Engineer: A lone phenylalanine sits among the isoleucines and charged residues of a mostly helical site on our target, UniProt Q553D3.

The target sequence is: NRFKSVNELYSTELSYLNSLLILRDFYFIPMEVEARVTKLFKSEEINKVFSNLKSILQISTEITHLLEERLSVSPVKIGDIFVKFAPIFKIYVEYVNNFDKVAPQLKAMTENPQSKKFFSEQRNKSRVATDINSLLIMPVQRCPRYELLLREILKHTQEDHVEFKNIKSAYESIKDINKYINDR

The starting minibinder is: GSFKLVETTVDGIRVEVTYDGNRLLIVITVEGLTPEEAKEIAERLKELAEELAKKLGLEVWIFVEITNGRVSIFVMVEGDSPEKLREFAERVIEEARKLAEKLGK

Backbone model:
Amino acid sequence: NRFKSVNELYSTELSYLNSLLILRDFYFIPMEVEARVTKLFKSEEINKVFSNLKSILQISTEITHLLEERLSVSPVKIGDIFVKFAPIFKIYVEYVNNFDKVAPQLKAMTENPQSKKFFSEQRNKSRVATDINSLLIMPVQRCPRYELLLREILKHTQEDHVEFKNIKSAYESIKDINKYINDR
Amino acid sequence: GSFKLVETTVDGIRVEVTYDGNRLLIVITVEGLTPEEAKEIAERLKELAEELAKKLGLEVWIFVEITNGRVSIFVMVEGDSPEKLREFAERVIEEARKLAEKLGK
Repeated sequence: NRFKSVNELYSTELSYLNSLLILRDFYFIPMEVEARVTKLFKSEEINKVFSNLKSILQISTEITHLLEERLSVSPVKIGDIFVKFAPIFKIYVEYVNNFDKVAPQLKAMTENPQSKKFFSEQRNKSRVATDINSLLIMPVQRCPRYELLLREILKHTQEDHVEFKNIKSAYESIKDINKYINDR
Repeated sequence: GSFKLVETTVDGIRVEVTYDGNRLLIVITVEGLTPEEAKEIAERLKELAEELAKKLGLEVWIFVEITNGRVSIFVMVEGDSPEKLREFAERVIEEARKLAEKLGK
């Protein structure tokens, strides 16, 4: 039903945000500290791994906040969020285009035993079984997943529902953005 | 090339800028505002960003949300000139800071 599909959009956005926060708090920030203090990492290595993650994190933070507010009000209206954010998702192009370089960069870094130990220690501190590679791919997958989630919401939104136009516009806008990202 | 221009926190104001070649994203978050203050900051920054983007020949997209005394402004600007994108960012950040200081933030 519609309610279940909208809640799935929210719950997966919250999970996505939490994964981005783990990347920032247990990897990006500590790696920047080590780059300054111990010289274990170079800034250019860190930038190759994370790309524009901070911008993606800010986008997800705001979407999560808006979804939480919209789910607390009846009727639930979320389509306009995605219509308005769709052009901003162009930021994902940089992340997606850089992703082919991430795994080789991480492999090169972990040939150093001290770096390998660092990644193992940070994973333990995060208390998440997922390795950094599995976290870093999530932004690559998120915009395509938005399209699928919006399609499901649209399927469960009757044409006379107050949200039908906005959900349809949201789905079409995200579909166009996914083409844009894929073509770049 | 991506680079980080500014991260500034002054009494509930957070500004973050990222630059990924042809695109610049500025995220401004301001808290502790009255509804009138939030509307004023949002309208002024939107007007500035639109005017400046036009002057510099840049495409701009702006998303503004005001909730619970919090203003979140996402400004994405796109263009072929790194110098114009940098000028855009510096001017928007400076104006955001001035508006927040005027309102006691």

What can you tell me about the pair?

Analyst: The starting binder has no reliably placed pose. Every structure and binding effect here is computed, a judgment from a predicted interface rather than a measurement.

Engineer: Evaluate the binder swap Leu25Tyr: better, worse or equivalent?

Analyst: A worse binder, by prediction. Position 25 is on the third strand, and neither leucine nor tyrosine gives a dependable pose, so contacts cannot explain the drop.

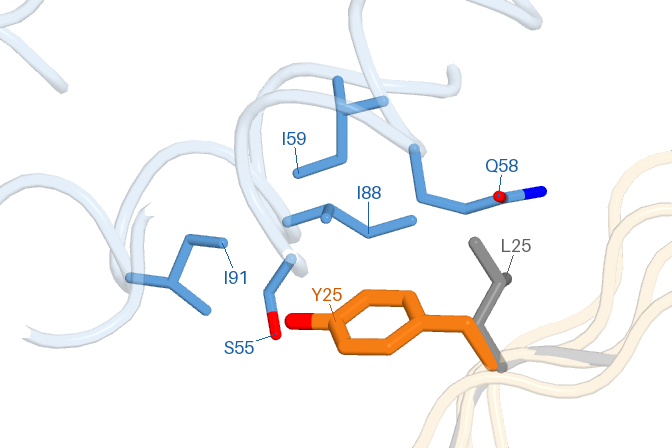
Leu25Tyr is overlaid with the old side chain gray, the new one orange, and target residues including Gln58 and Ile59 blue. In every panel, a dashed line is a polar contact in that particular model; only those that persist from model to model count as bonds in the text.

Engineer: What is the expected effect of Leu25Met?

Analyst: It is expected to diminish binding. With flexible methionine the placement stays uncertain, leaving no contacts to interpret. The starting design remains the current lead.

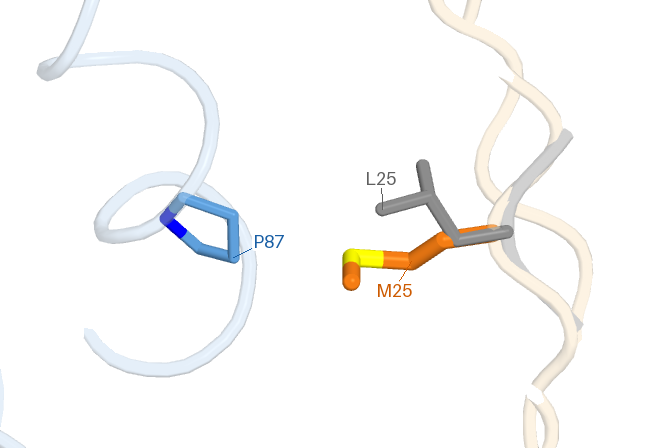
Leu25Met is overlaid beside target Pro87.

Engineer: Is Leu25Phe stronger or weaker than the current lead?

Analyst: Stronger, as modelled, and it becomes the current lead. The binder now takes a defined pose, with Phe25 against target Gln58 and Ile59. Since tyrosine and methionine both fare worse, I infer that this spot suits an aromatic ring without a polar hydroxyl.

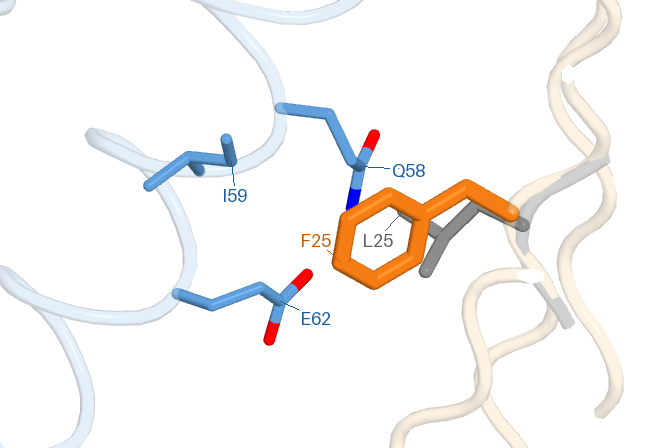
Leu25Phe is overlaid with target Gln58, Ile59 and Glu62.

Engineer: Does Phe63Glu push affinity up or down?

Analyst: Far down, in the prediction. Phe63, on the binder's fourth strand, nestles against target Leu66, Ile81, Lys84 and Phe85. With glutamate the pose becomes uncertain, probably because burying a charge in that greasy patch is costly.

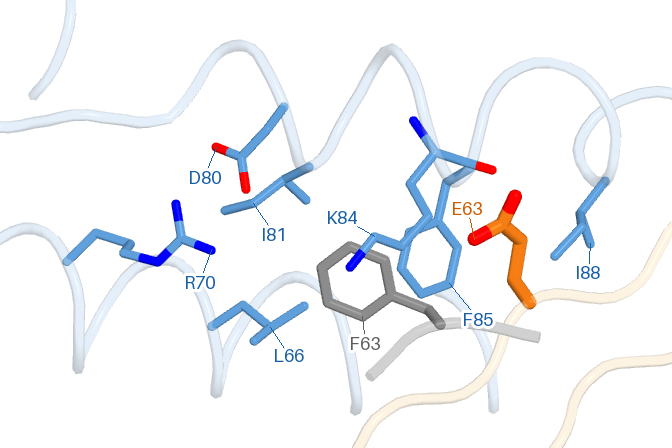
Phe63Glu is shown with target residues including Leu66, Ile81, Lys84 and Phe85.

Engineer: Is Ser72Gln better, worse or equivalent?

Analyst: Predicted to be far worse. Ser72, on the binder's fifth strand, makes no consistent contact, yet glutamine there leaves no trustworthy pose. No lost serine contact accounts for that.

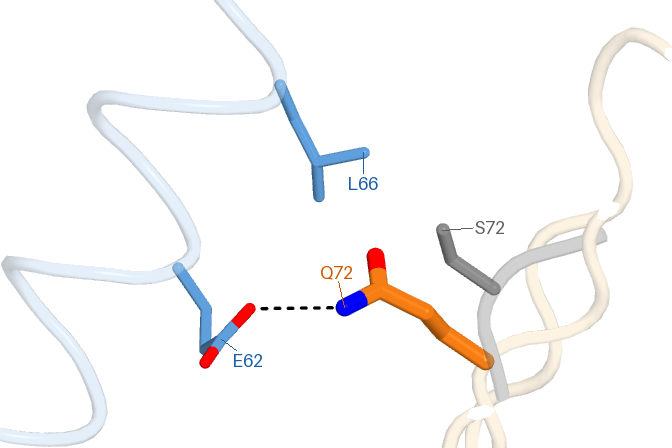
Ser72Gln is shown with target Glu62 and Leu66.

Engineer: What should I expect from Phe63Lys?

Analyst: Binding is expected to diminish sharply. The ring's packing is gone, and so is the defined pose. Both charges fare badly here, which suggests the patch needs a nonpolar partner.

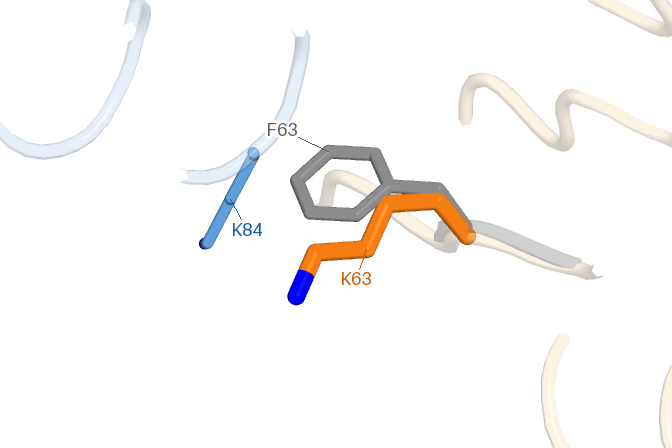
Phe63Lys is overlaid beside target Lys84.

Engineer: Is the Ser72His design stronger or weaker?

Analyst: Neither, computed to be about on par. Unlike serine, histidine hydrogen-bonds to target Glu62 and rests against it and His65. Elsewhere, the binder's backbone gains hydrogen bonds to target Lys54, and two like-charge pairings disappear. These apparent gains bring no clear benefit, so the swap is not kept.

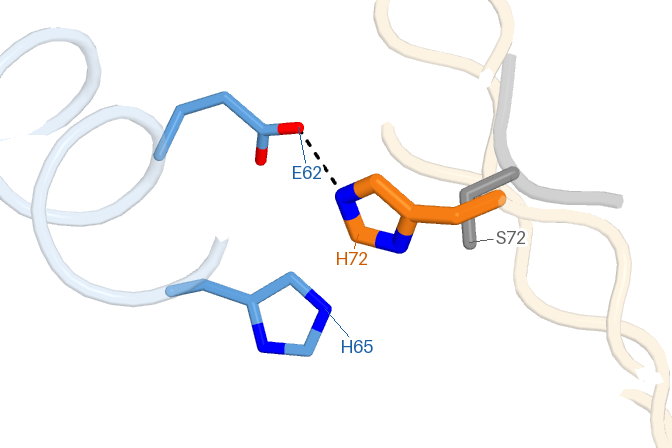
Ser72His is shown with target Glu62 and His65.

Engineer: Does Phe63Leu move affinity up or down?

Analyst: Neither direction, the prediction suggests. Leucine keeps target Lys84 and Phe85, loses Leu66 and Ile81, and picks up Ile88. The pose shifts, with binder Glu16 gaining a salt bridge to target Lys54 while binder Thr18 and Asp20 lose hydrogen bonds. Hydrophobic character seems to matter more here than the ring itself. The current lead keeps Phe63.

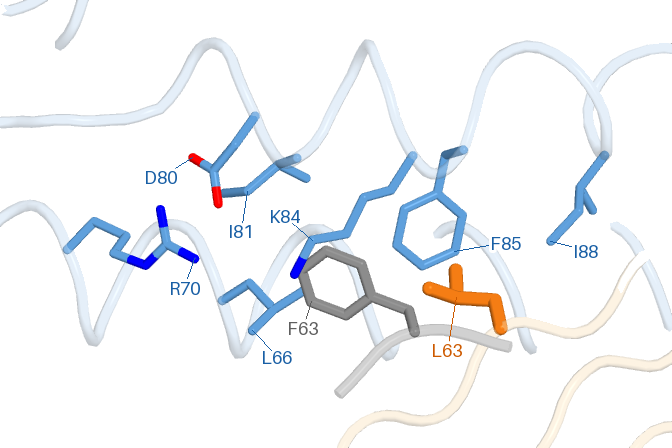
Phe63Leu is shown with target residues including Lys84, Phe85 and Ile88.

Engineer: Evaluate Ser72Arg: better, worse or equivalent?

Analyst: A far better binder, as predicted, and now the current lead. Where serine had no steady partner, arginine forms a salt bridge with target Glu62 and a hydrogen bond to His65, lying against both. Binder Arg23 also trades a salt bridge with target Glu94 for a hydrogen bond to Ser55. Long reach combined with a full positive charge may be what glutamine and histidine lack.

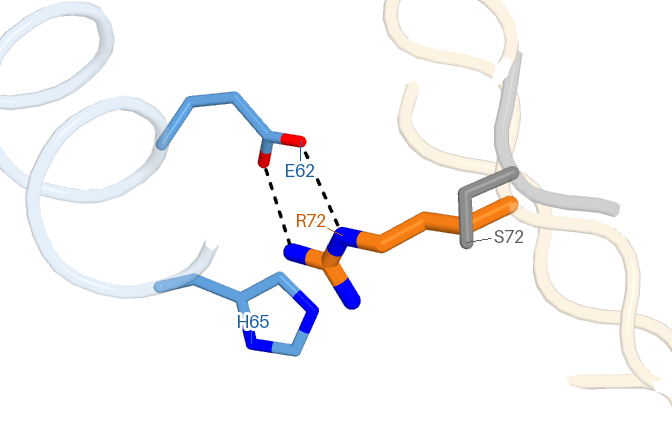
Ser72Arg is shown with target Glu62 and His65.

Engineer: What is the expected effect of Trp61Met?

Analyst: It is expected to diminish binding greatly. Trp61, on the binder's fourth strand, covers target Lys84, Phe85 and Ile88 and hydrogen-bonds to the Lys84 backbone. Methionine offers neither the broad ring nor its hydrogen-bond donor, which plausibly explains why the binder no longer settles into place.

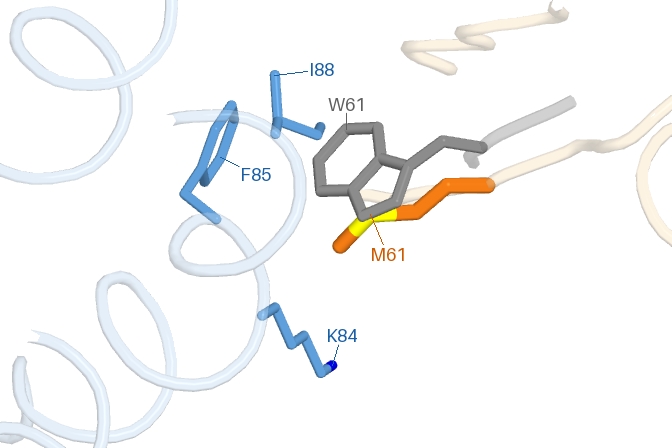
Trp61Met is shown with target Lys84, Phe85 and Ile88.

Engineer: Is Thr67Met stronger or weaker than the current lead?

Analyst: About level, as modelled. Thr67, further along the same binder strand, only grazes target Glu69. Methionine leans on both Glu69 and Val73, but the added contact makes no clear difference, and threonine stays.

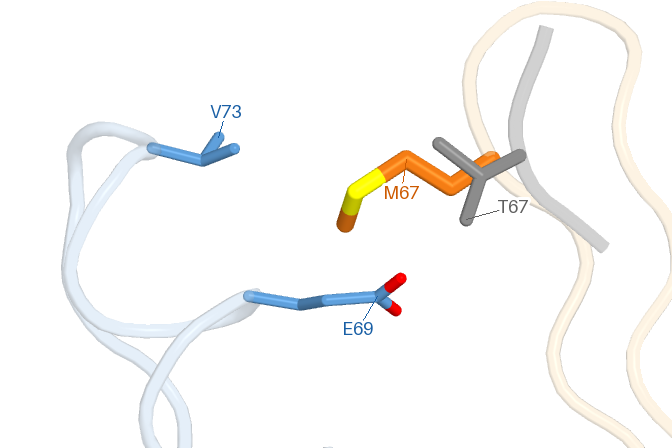
Thr67Met is shown with target Glu69 and Val73.

Engineer: Which way does Thr67Asn push affinity?

Analyst: Neither way, by prediction. Asparagine skims target Glu69 much as threonine does, so one small polar residue seems as good as the other. Elsewhere, binder Asp20 gains a salt bridge with target Lys54, while binder Phe25 loses touch with target Ile59. The current lead stands.

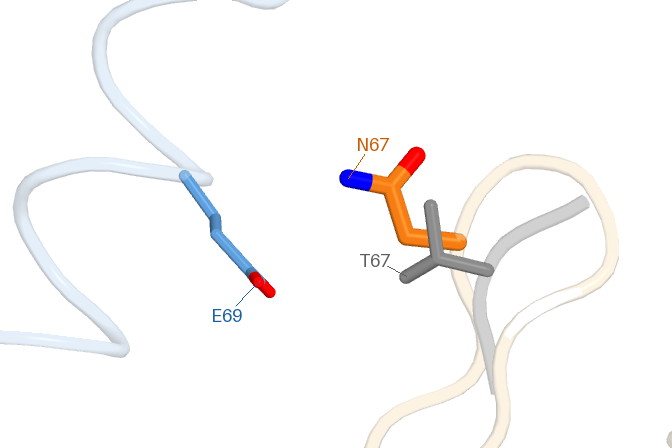
Thr67Asn is shown with target Glu69.

Engineer: Is Thr18Asp better, worse or equivalent?

Analyst: Computed to be far worse. Thr18, on the binder's second strand, hydrogen-bonds to target Gln58. With aspartate the binder adopts a different pose, where that residue merely brushes target Lys90. Replacing a neutral hydroxyl with a charged group that cannot donate a hydrogen bond may undo the original arrangement.

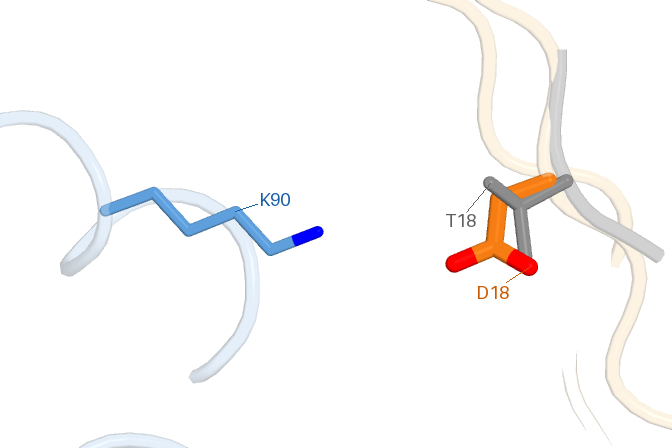
Thr18Asp is overlaid beside target Lys90.

Engineer: What should I expect from Thr67Phe?

Analyst: It is expected to enhance binding, and it becomes the current lead. Threonine's glancing contact gives way to a ring set against target Glu69 and Val73. Methionine reaches the same pair without benefit, so the advantage may come from the ring's flat, rigid surface.

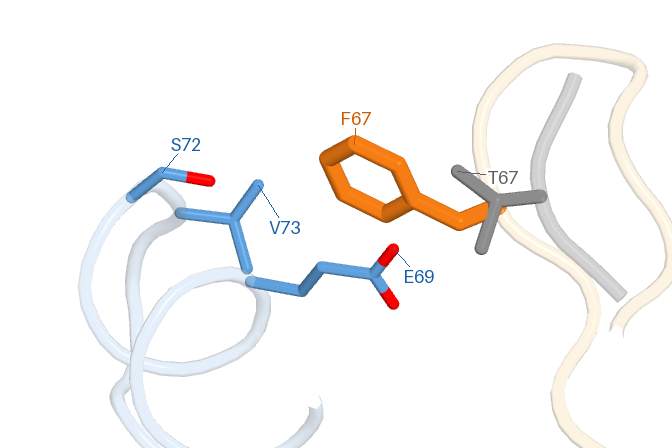
Thr67Phe is shown with target Glu69, Ser72 and Val73.

Engineer: Which design ranks best overall?

Analyst: The one carrying Leu25Phe, Ser72Arg and Thr67Phe. It has a confidently modelled interface and is predicted to bind far better than the start.

Its sequence is: GSFKLVETTVDGIRVEVTYDGNRLFIVITVEGLTPEEAKEIAERLKELAEELAKKLGLEVWIFVEIFNGRVRIFVMVEGDSPEKLREFAERVIEEARKLAEKLGK

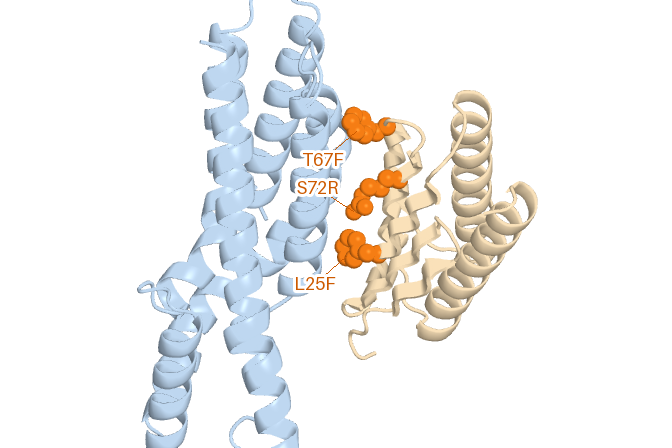
The whole complex shows the target pale blue and the binder pale orange, with Leu25Phe, Ser72Arg and Thr67Phe as orange spheres.

Engineer: So what does this target want from a binder?

Analyst: The predictions favor strands that lay large nonpolar side chains across its helices. That means Phe25 against target Gln58 and Ile59, Trp61 and Phe63 around target Phe85, and Phe67 against target Glu69 and Val73. Leucine serves about equally well at binder position 63.

Among polar residues, they favor a long, positive Arg72 facing target Glu62 and His65, and a neutral Thr18 bonded to target Gln58. Binder Phe74 and Met76 add packing, and binder Glu65, Arg70 and Glu78 form salt bridges with target Arg70, Glu69 and Lys90 respectively, though no swap tests their worth.

On the binder, the predictions argue against either charge at 63, methionine at 61, aspartate at 18, glutamine at 72, and tyrosine or methionine at 25. Extra contacts alone, as with His72 or Met67, are not enough to raise predicted binding.